Substitutions in a nanobody against a bacterial DUF2185 domain-containing protein

The starting design is a nanobody that sits on a bacterial DUF2185 domain-containing protein mainly through its CDR2 and CDR3 loops. All structures and outcomes here are computed predictions, untested by experiment.

Target sequence: MAISNWVFSDEPNVMVITTRNIINNINPILSVWHDEEDRMWQFLDGTDVNEEDAMIVSLEKIVDIDNSVEEVSNLPLGWVAWREQKGSAWREQKGSAWKKQRG

Starting binder sequence: DVQLVESGGGLVQPGGSLRLSCAASGFTFSTYIMGWFRQAPGKEREFIGAITGSGRFRFYAISEKGRFTISRDNSKNTLYLQMNSLRPEDTAVYYCAKLSKRYIDPESFYDYWGQGTLVTVSS

Structure prediction before any mutation:
Amino acid sequence: MAISNWVFSDEPNVMVITTRNIINNINPILSVWHDEEDRMWQFLDGTDVNEEDAMIVSLEKIVDIDNSVEEVSNLPLGWVAWREQKGSAWREQKGSAWKKQRG
Amino acid sequence: DVQLVESGGGLVQPGGSLRLSCAASGFTFSTYIMGWFRQAPGKEREFIGAITGSGRFRFYAISEKGRFTISRDNSKNTLYLQMNSLRPEDTAVYYCAKLSKRYIDPESFYDYWGQGTLVTVSS
């Protein structure tokens, strides 16, 4: 019996990056980044992100919006996980290989 | 010991520009969100904006639309604030701040501050 269902090694209140459209339930989470330089998680909708759309929220807020991100809770630093649509399986690769394919 | 040292303040005419610097030491600069704040005489400290450790994402207070730009150079352990189109209401002491943790916690959000640099906007 689990007392806690928290699967990330980072604490629920850690700061993560997302977008206004994800928080407002306009777009789904389609990519997850674990940034190597600053160690932040980023939860993005696969579109180009500009500074006006980016938001900082708690990791637990993201899990509340879409708990399928738990499937990539072990994503290594410097890696990205992505999927074509909500409900599809996640694919993972090093973020350096992704650089020109942000979508 | 964490140290943050702001510089670049001074007297400037309305409509002018100023670039502030914040030299950081005593911690791994590139892993922390850094912020700029200001405090005008008799007023509460005001958030200006923040930048992620990598510099990839920047966040600004709504009132600062387009006039201020935060940047950082992690190879020089330096945070910058470019201020354009300055107004008399921008007169304040400007502080850089380091977030103590990567957590959302109002009481421990900003644990180290510089001594500040004074910006005076007056004709």

Residues are numbered sequentially along each chain. In the binder's CDR2, S54 meets the target's acidic E37 and D38, while F57 and F59 cover a largely nonpolar surface that includes target I17, A54, M55 and I56. CDR3 forms backbone hydrogen bonds with target N13 and M15, and I33 in CDR1 rests on target M40.

Each round makes a substitution in the best design so far. It is carried forward only where stated.

1. Binder R56 hydrogen-bonds to target Q42. What follows from changing R to N at position 56? Prediction: The substitution is expected to reduce affinity. The variant cannot be placed reliably on the target, so its contacts are unknown, but asparagine may be too short to reach Q42.

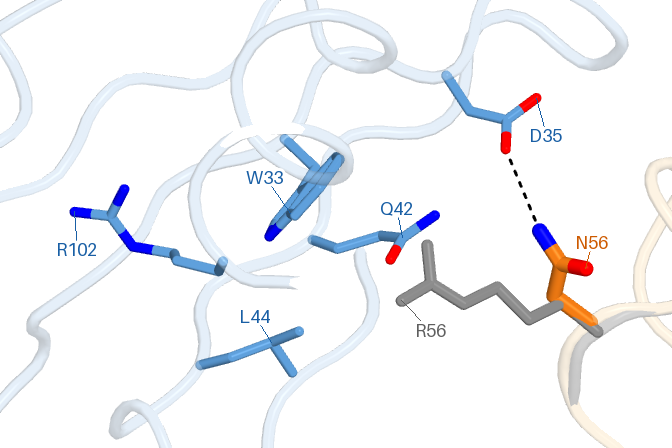
R to N at position 56, with the old side chain in gray, the new one in orange and target residues, including W33, D35, Q42 and L44, in blue. The close-ups each come from a single predicted structure, whose polar contacts are dashed; some don't hold up in repeat predictions, and the text doesn't count them.

2. Binder S54 lies against target E37 and hydrogen-bonds to D38. How does S to N at position 54 fare? Prediction: The variant is predicted to bind more tightly and becomes the best design so far. N54 keeps the backbone hydrogen bond to D38, adds a hydrogen bond to target D35 and packs against D35, E37 and D38. Its neutral amide probably suits this acidic patch as a donor with more reach than serine.

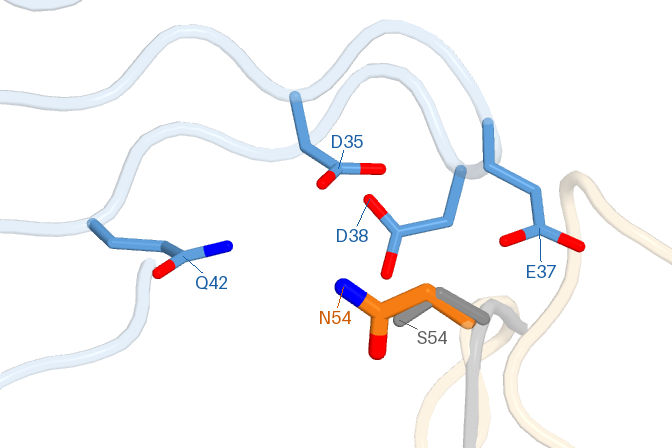
S to N at position 54, beside target D35, E37, D38 and Q42.

3. Binder I33 rests on target M40. What does I to L at position 33 do? Prediction: Weaker binding is expected. Leucine loses M40 and only grazes target I56, although CDR3 gains contacts with target E11 and V14. The two side chains are equal in size, so branching likely determines the fit.

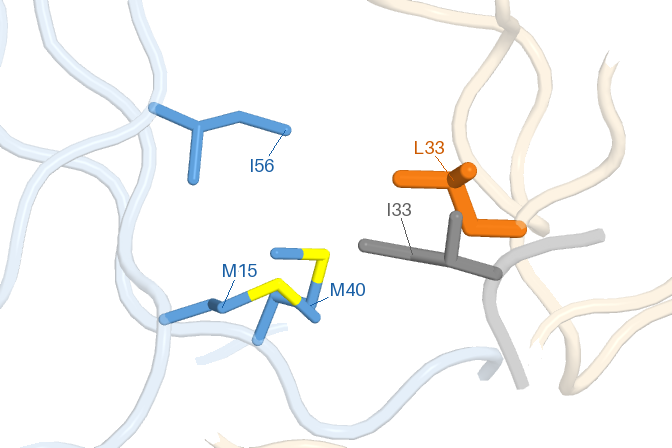
I to L at position 33, with target M15, M40 and I56.

4. In CDR1, T31 leans on target R39. What happens with T to S at position 31? Prediction: This design is predicted to bind more weakly. Serine just brushes target E37 and D38, and binder K101 now lies near the like-charged R39. Threonine's methyl group may supply useful packing.

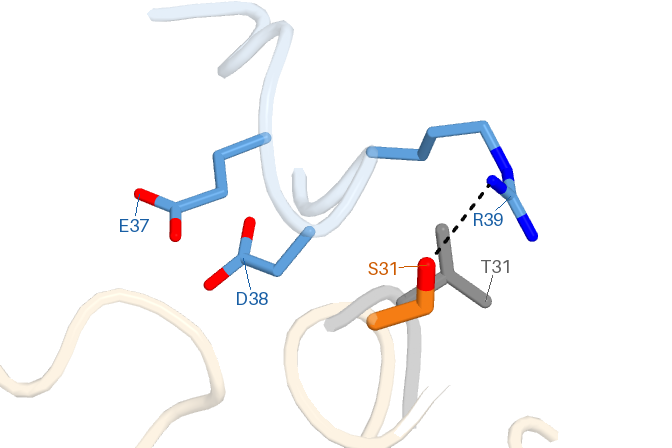
T to S at position 31, near target E37, D38 and R39.

5. In CDR3, R102 now forms a salt bridge with target E11. What is the effect of R to L at position 102? Prediction: It is expected to enhance affinity, and L102 is carried forward with N54. Leucine settles against target N13 and V14. Nonpolar packing here may be worth more than a salt bridge that competes with water.

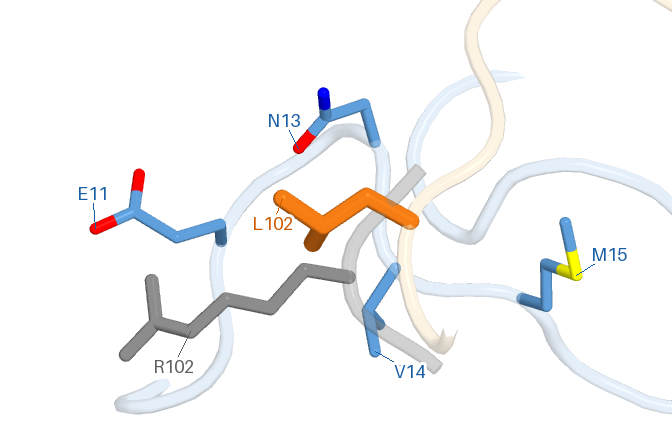
R to L at position 102, with target E11, N13, V14 and M15.

6. Binder N54 hydrogen-bonds to target D35 and D38 and touches E37. What comes of N to D at position 54? Prediction: Much weaker binding is expected, and no dependable bound arrangement emerges. Aspartate has a similar shape but lacks the amide donor, and the acidic patch probably repels its charge.

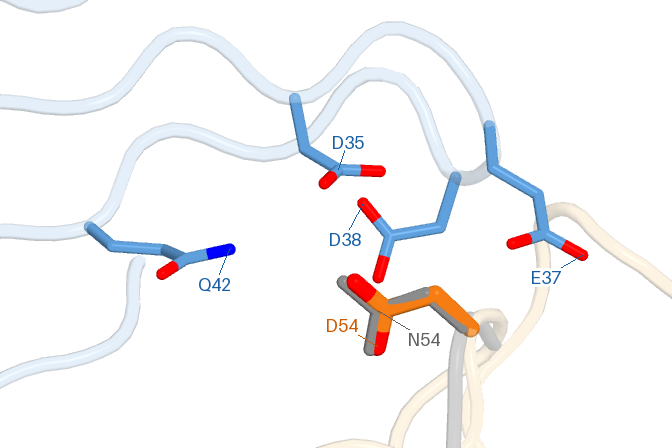
N to D at position 54, laid onto the earlier design's pose beside target D35, E37, D38 and Q42.

7. Binder Y103 now pairs its backbone with target N13 and lies against M15, V57 and S58. How does Y to T at position 103 turn out? Prediction: The variant is predicted to bind far more weakly. Threonine hardly reaches N13, and binder I33 loses contact with target I56. A small side chain likely cannot cover the surface that the ring does.

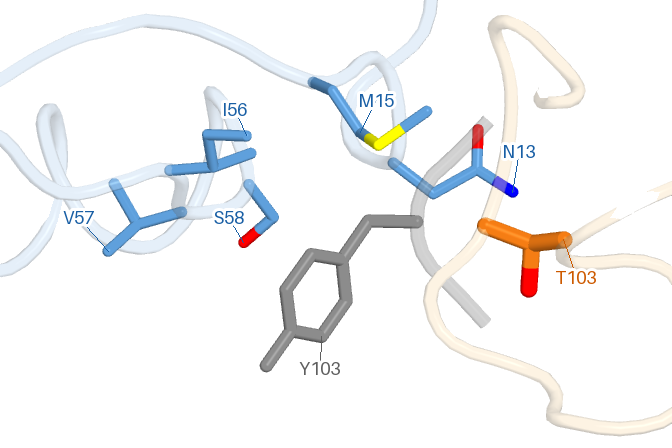
Y to T at position 103, with target N13, M15, I56, V57 and S58.

8. In CDR2, R58 packs against target E51 and forms a salt bridge with it. What about R to K at position 58? Prediction: Affinity is expected to stay about the same, and R58 is retained. Lysine keeps the packing without the salt bridge, which suggests that the bridge itself adds little.

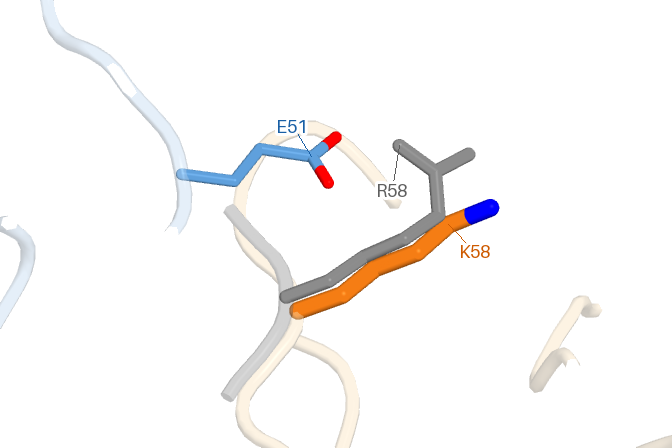
R to K at position 58, next to target E51.

9. In CDR2, G53 makes only glancing contact with target D38. What results from G to N at position 53? Prediction: The change is expected to reduce affinity sharply. The variant's placement is uncertain. The loop may need glycine's backbone freedom or lack room for a side chain.

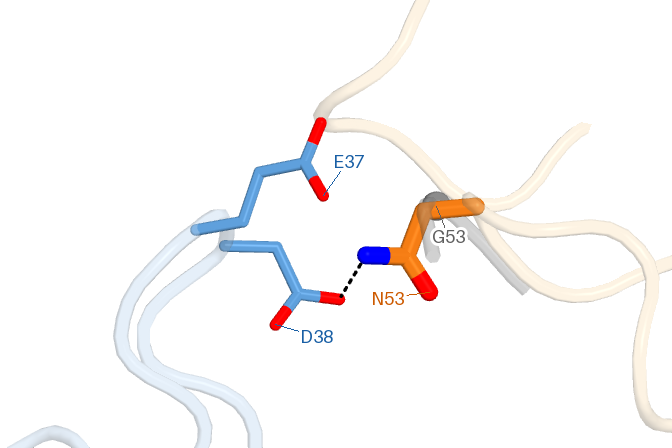
G to N at position 53, near target E37 and D38.

10. Binder N54 sits against target D35, E37 and D38, hydrogen-bonding to the aspartates. How does N to H at position 54 compare? Prediction: Far weaker binding is predicted, with no trustworthy model of the complex. Histidine can donate hydrogen bonds, but its ring may be too bulky to place them as asparagine does.

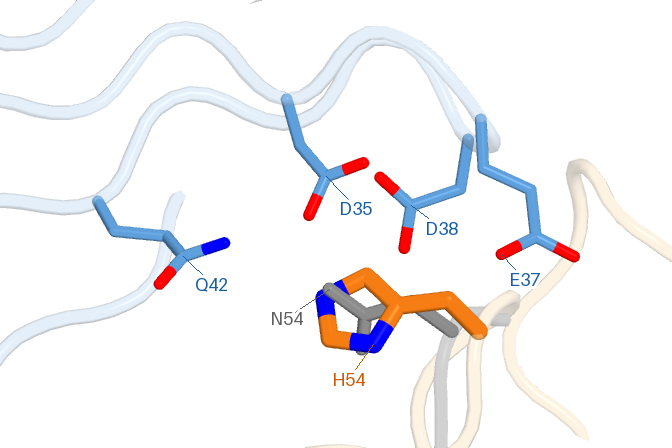
N to H at position 54, with target D35, E37, D38 and Q42.

11. In CDR3, S100 grazes target M15. What does S to M at position 100 bring? Prediction: A large reduction in affinity is expected. Methionine also only grazes M15, while binder Y103 gains contact with target I56. These contacts do not explain the loss.

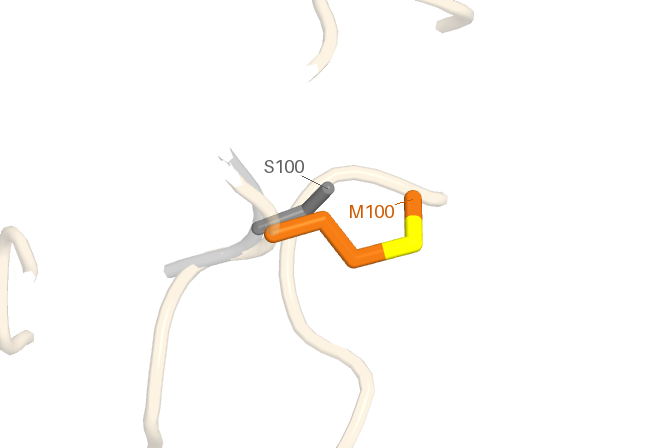
S to M at position 100, with no target residue close enough to draw.

12. Binder Y103 covers target M15, V57 and S58 and shares a backbone hydrogen bond with N13. What follows from Y to R at position 103? Prediction: This variant is predicted to bind much more weakly, and its position on the target is unresolved. A flexible, charged chain is probably a poor replacement for a ring on this partly nonpolar surface.

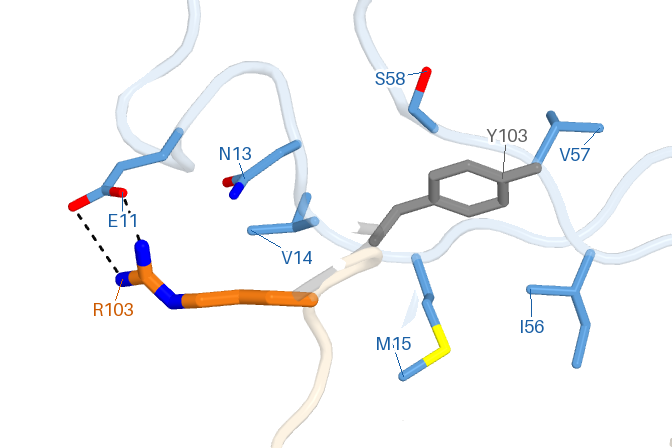
Y to R at position 103, with target residues including N13, M15, V57 and S58.

13. In CDR3, L99 presses against target M15. What happens with L to S at position 99? Prediction: Tighter binding is predicted, so S99 joins N54 and L102 in the best design so far. Serine makes no consistent contact with the target, but binder F109 now reaches target I56. The benefit may be indirect, with the smaller residue letting CDR3 settle differently.

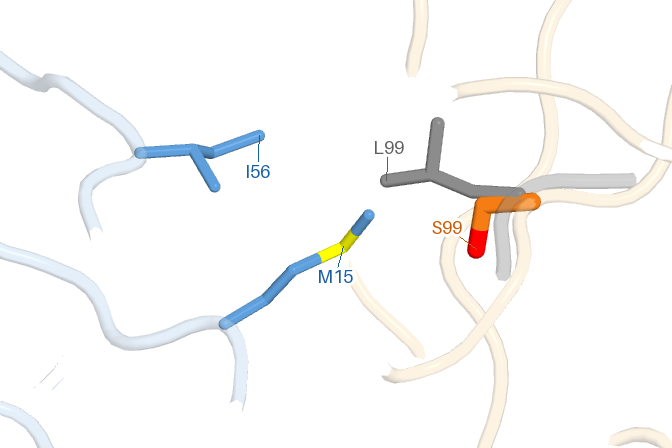
L to S at position 99, with target M15 and I56.

14. Binder L102 rests on target N13 and V14. How does L to Q at position 102 fare? Prediction: It is expected to reduce affinity greatly. Q102 hydrogen-bonds to the backbones of target M15 and D38, but leucine's packing is gone and binder T31 loses contact with D38. As with arginine, polar bonds seem not to make up for a nonpolar fit.

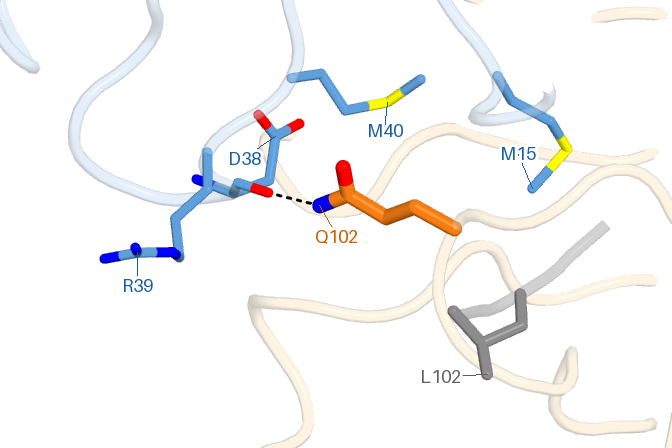
L to Q at position 102, with the old binder laid onto the new pose near target M15, D38, R39 and M40.

15. Binder G53 lightly touches target D38. What is the effect of G to R at position 53? Prediction: The design is predicted to bind far more weakly and cannot be positioned with confidence. Although arginine's charge complements the acidic patch, it fares as asparagine does at this position, again suggesting a limit on space or backbone shape.

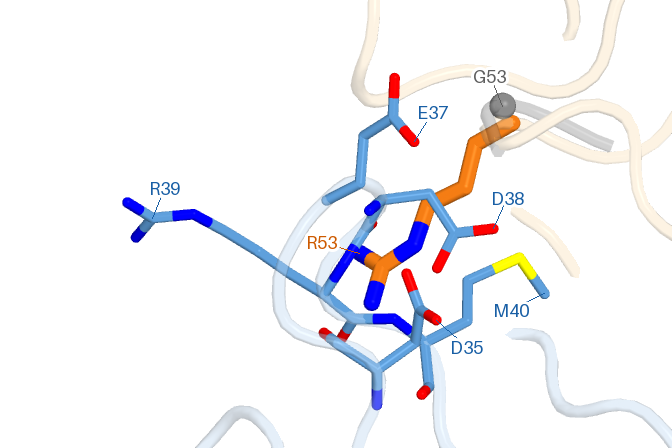
G to R at position 53, laid onto the earlier design's pose near target D35, E37, D38, R39 and M40.

16. Binder N54 touches target E37 and hydrogen-bonds to D35 and, through its backbone, to D38. What does N to T at position 54 do? Prediction: Affinity is expected to fall steeply, and the bound geometry is unclear. Threonine may fall short of D35. Since serine does give a defined complex, the extra branch may also crowd the loop.

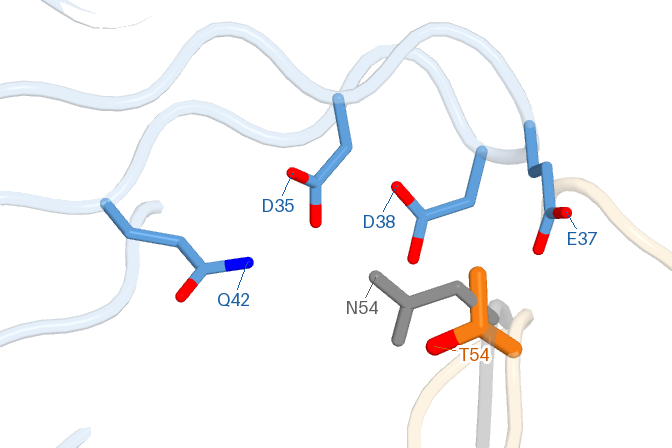
N to T at position 54, beside target D35, E37, D38 and Q42.

17. Binder F57 nestles among target I17, Q42, V49 and A54. What comes of F to Q at position 57? Prediction: Much weaker binding is predicted, without a reliable placement from which to read contacts. A polar amide probably cannot fill this mostly hydrophobic site as the ring does.

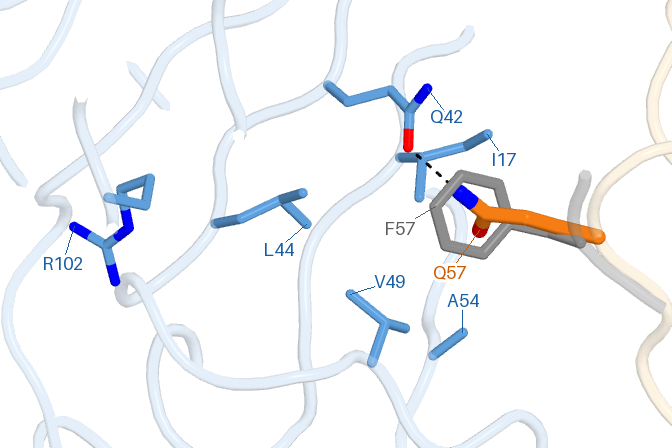
F to Q at position 57, with target residues including I17, Q42, V49 and A54.

18. Binder T31 lies against target D38 and R39. How does T to R at position 31 turn out? Prediction: Little change in affinity is expected, and T31 stays. Arginine still packs against R39 but brings a like charge close to it. Set beside serine's result, this suggests that packing matters more here than charge.

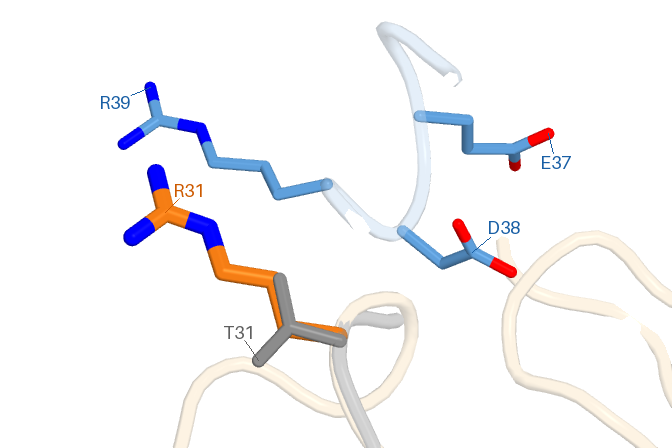
T to R at position 31, near target E37, D38 and R39.

19. Binder Y103 pairs its backbone with target N13 and contacts M15 and S58. With S99 now in the binder, what does Y to T at position 103 do? Prediction: It is expected to reduce affinity, though less severely than in round 7. Threonine keeps those contacts and adds a hydrogen bond to the N13 backbone. S99 may help the loop accommodate it, but tyrosine's broader surface still seems preferable.

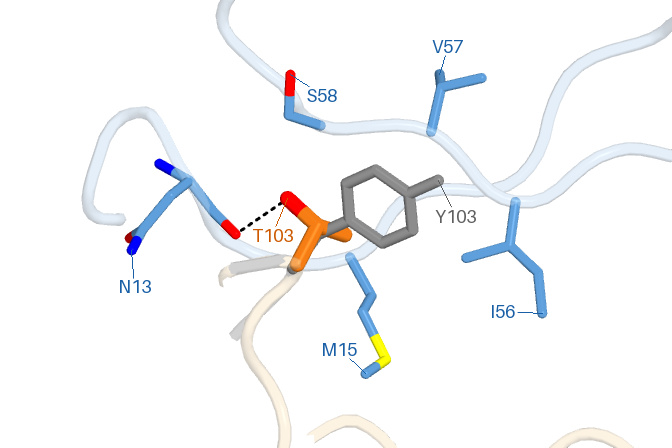
Y to T at position 103, beside target N13, M15, I56, V57 and S58.

The best design overall comes from round 13 and combines S to N at position 54, R to L at position 102 and L to S at position 99. It is predicted to bind far more tightly than the starting design, and its interface is modelled with confidence.

Final binder sequence: DVQLVESGGGLVQPGGSLRLSCAASGFTFSTYIMGWFRQAPGKEREFIGAITGNGRFRFYAISEKGRFTISRDNSKNTLYLQMNSLRPEDTAVYYCAKSSKLYIDPESFYDYWGQGTLVTVSS

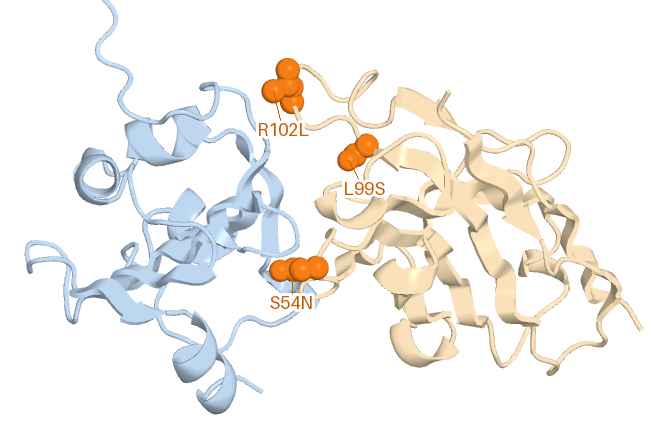
The whole final complex, with the target in pale blue, the binder in pale orange and the side chains that differ from the start as orange spheres.

In CDR2, the predictions favor glycine at 53 and asparagine at 54 against the target's acidic D35, E37 and D38. They also favor arginine at 56 to reach target Q42 and an aromatic ring at 57 over target I17, V49 and A54. Position 58 accepts arginine or lysine opposite target E51. Binder F59 and F109 add nonpolar contacts around target I56, though neither is varied here.

In CDR3, the predictions favor nonpolar leucine at 102 against target N13 and V14, tyrosine at 103 over target M15 and S58, and small serines at 99 and 100. The backbones of binder K101 and Y103 pair with target M15 and N13. In CDR1, isoleucine suits position 33 against target M40, and position 31 appears to need enough side chain to pack against target R39.

The same predictions argue against adding a side chain at binder position 53, placing an acidic, bulky or beta-branched residue at 54, shortening 56 or enlarging 100. They also disfavor trading the packing side chains at 57, 102 and 103 for more polar ones, even when new hydrogen bonds appear.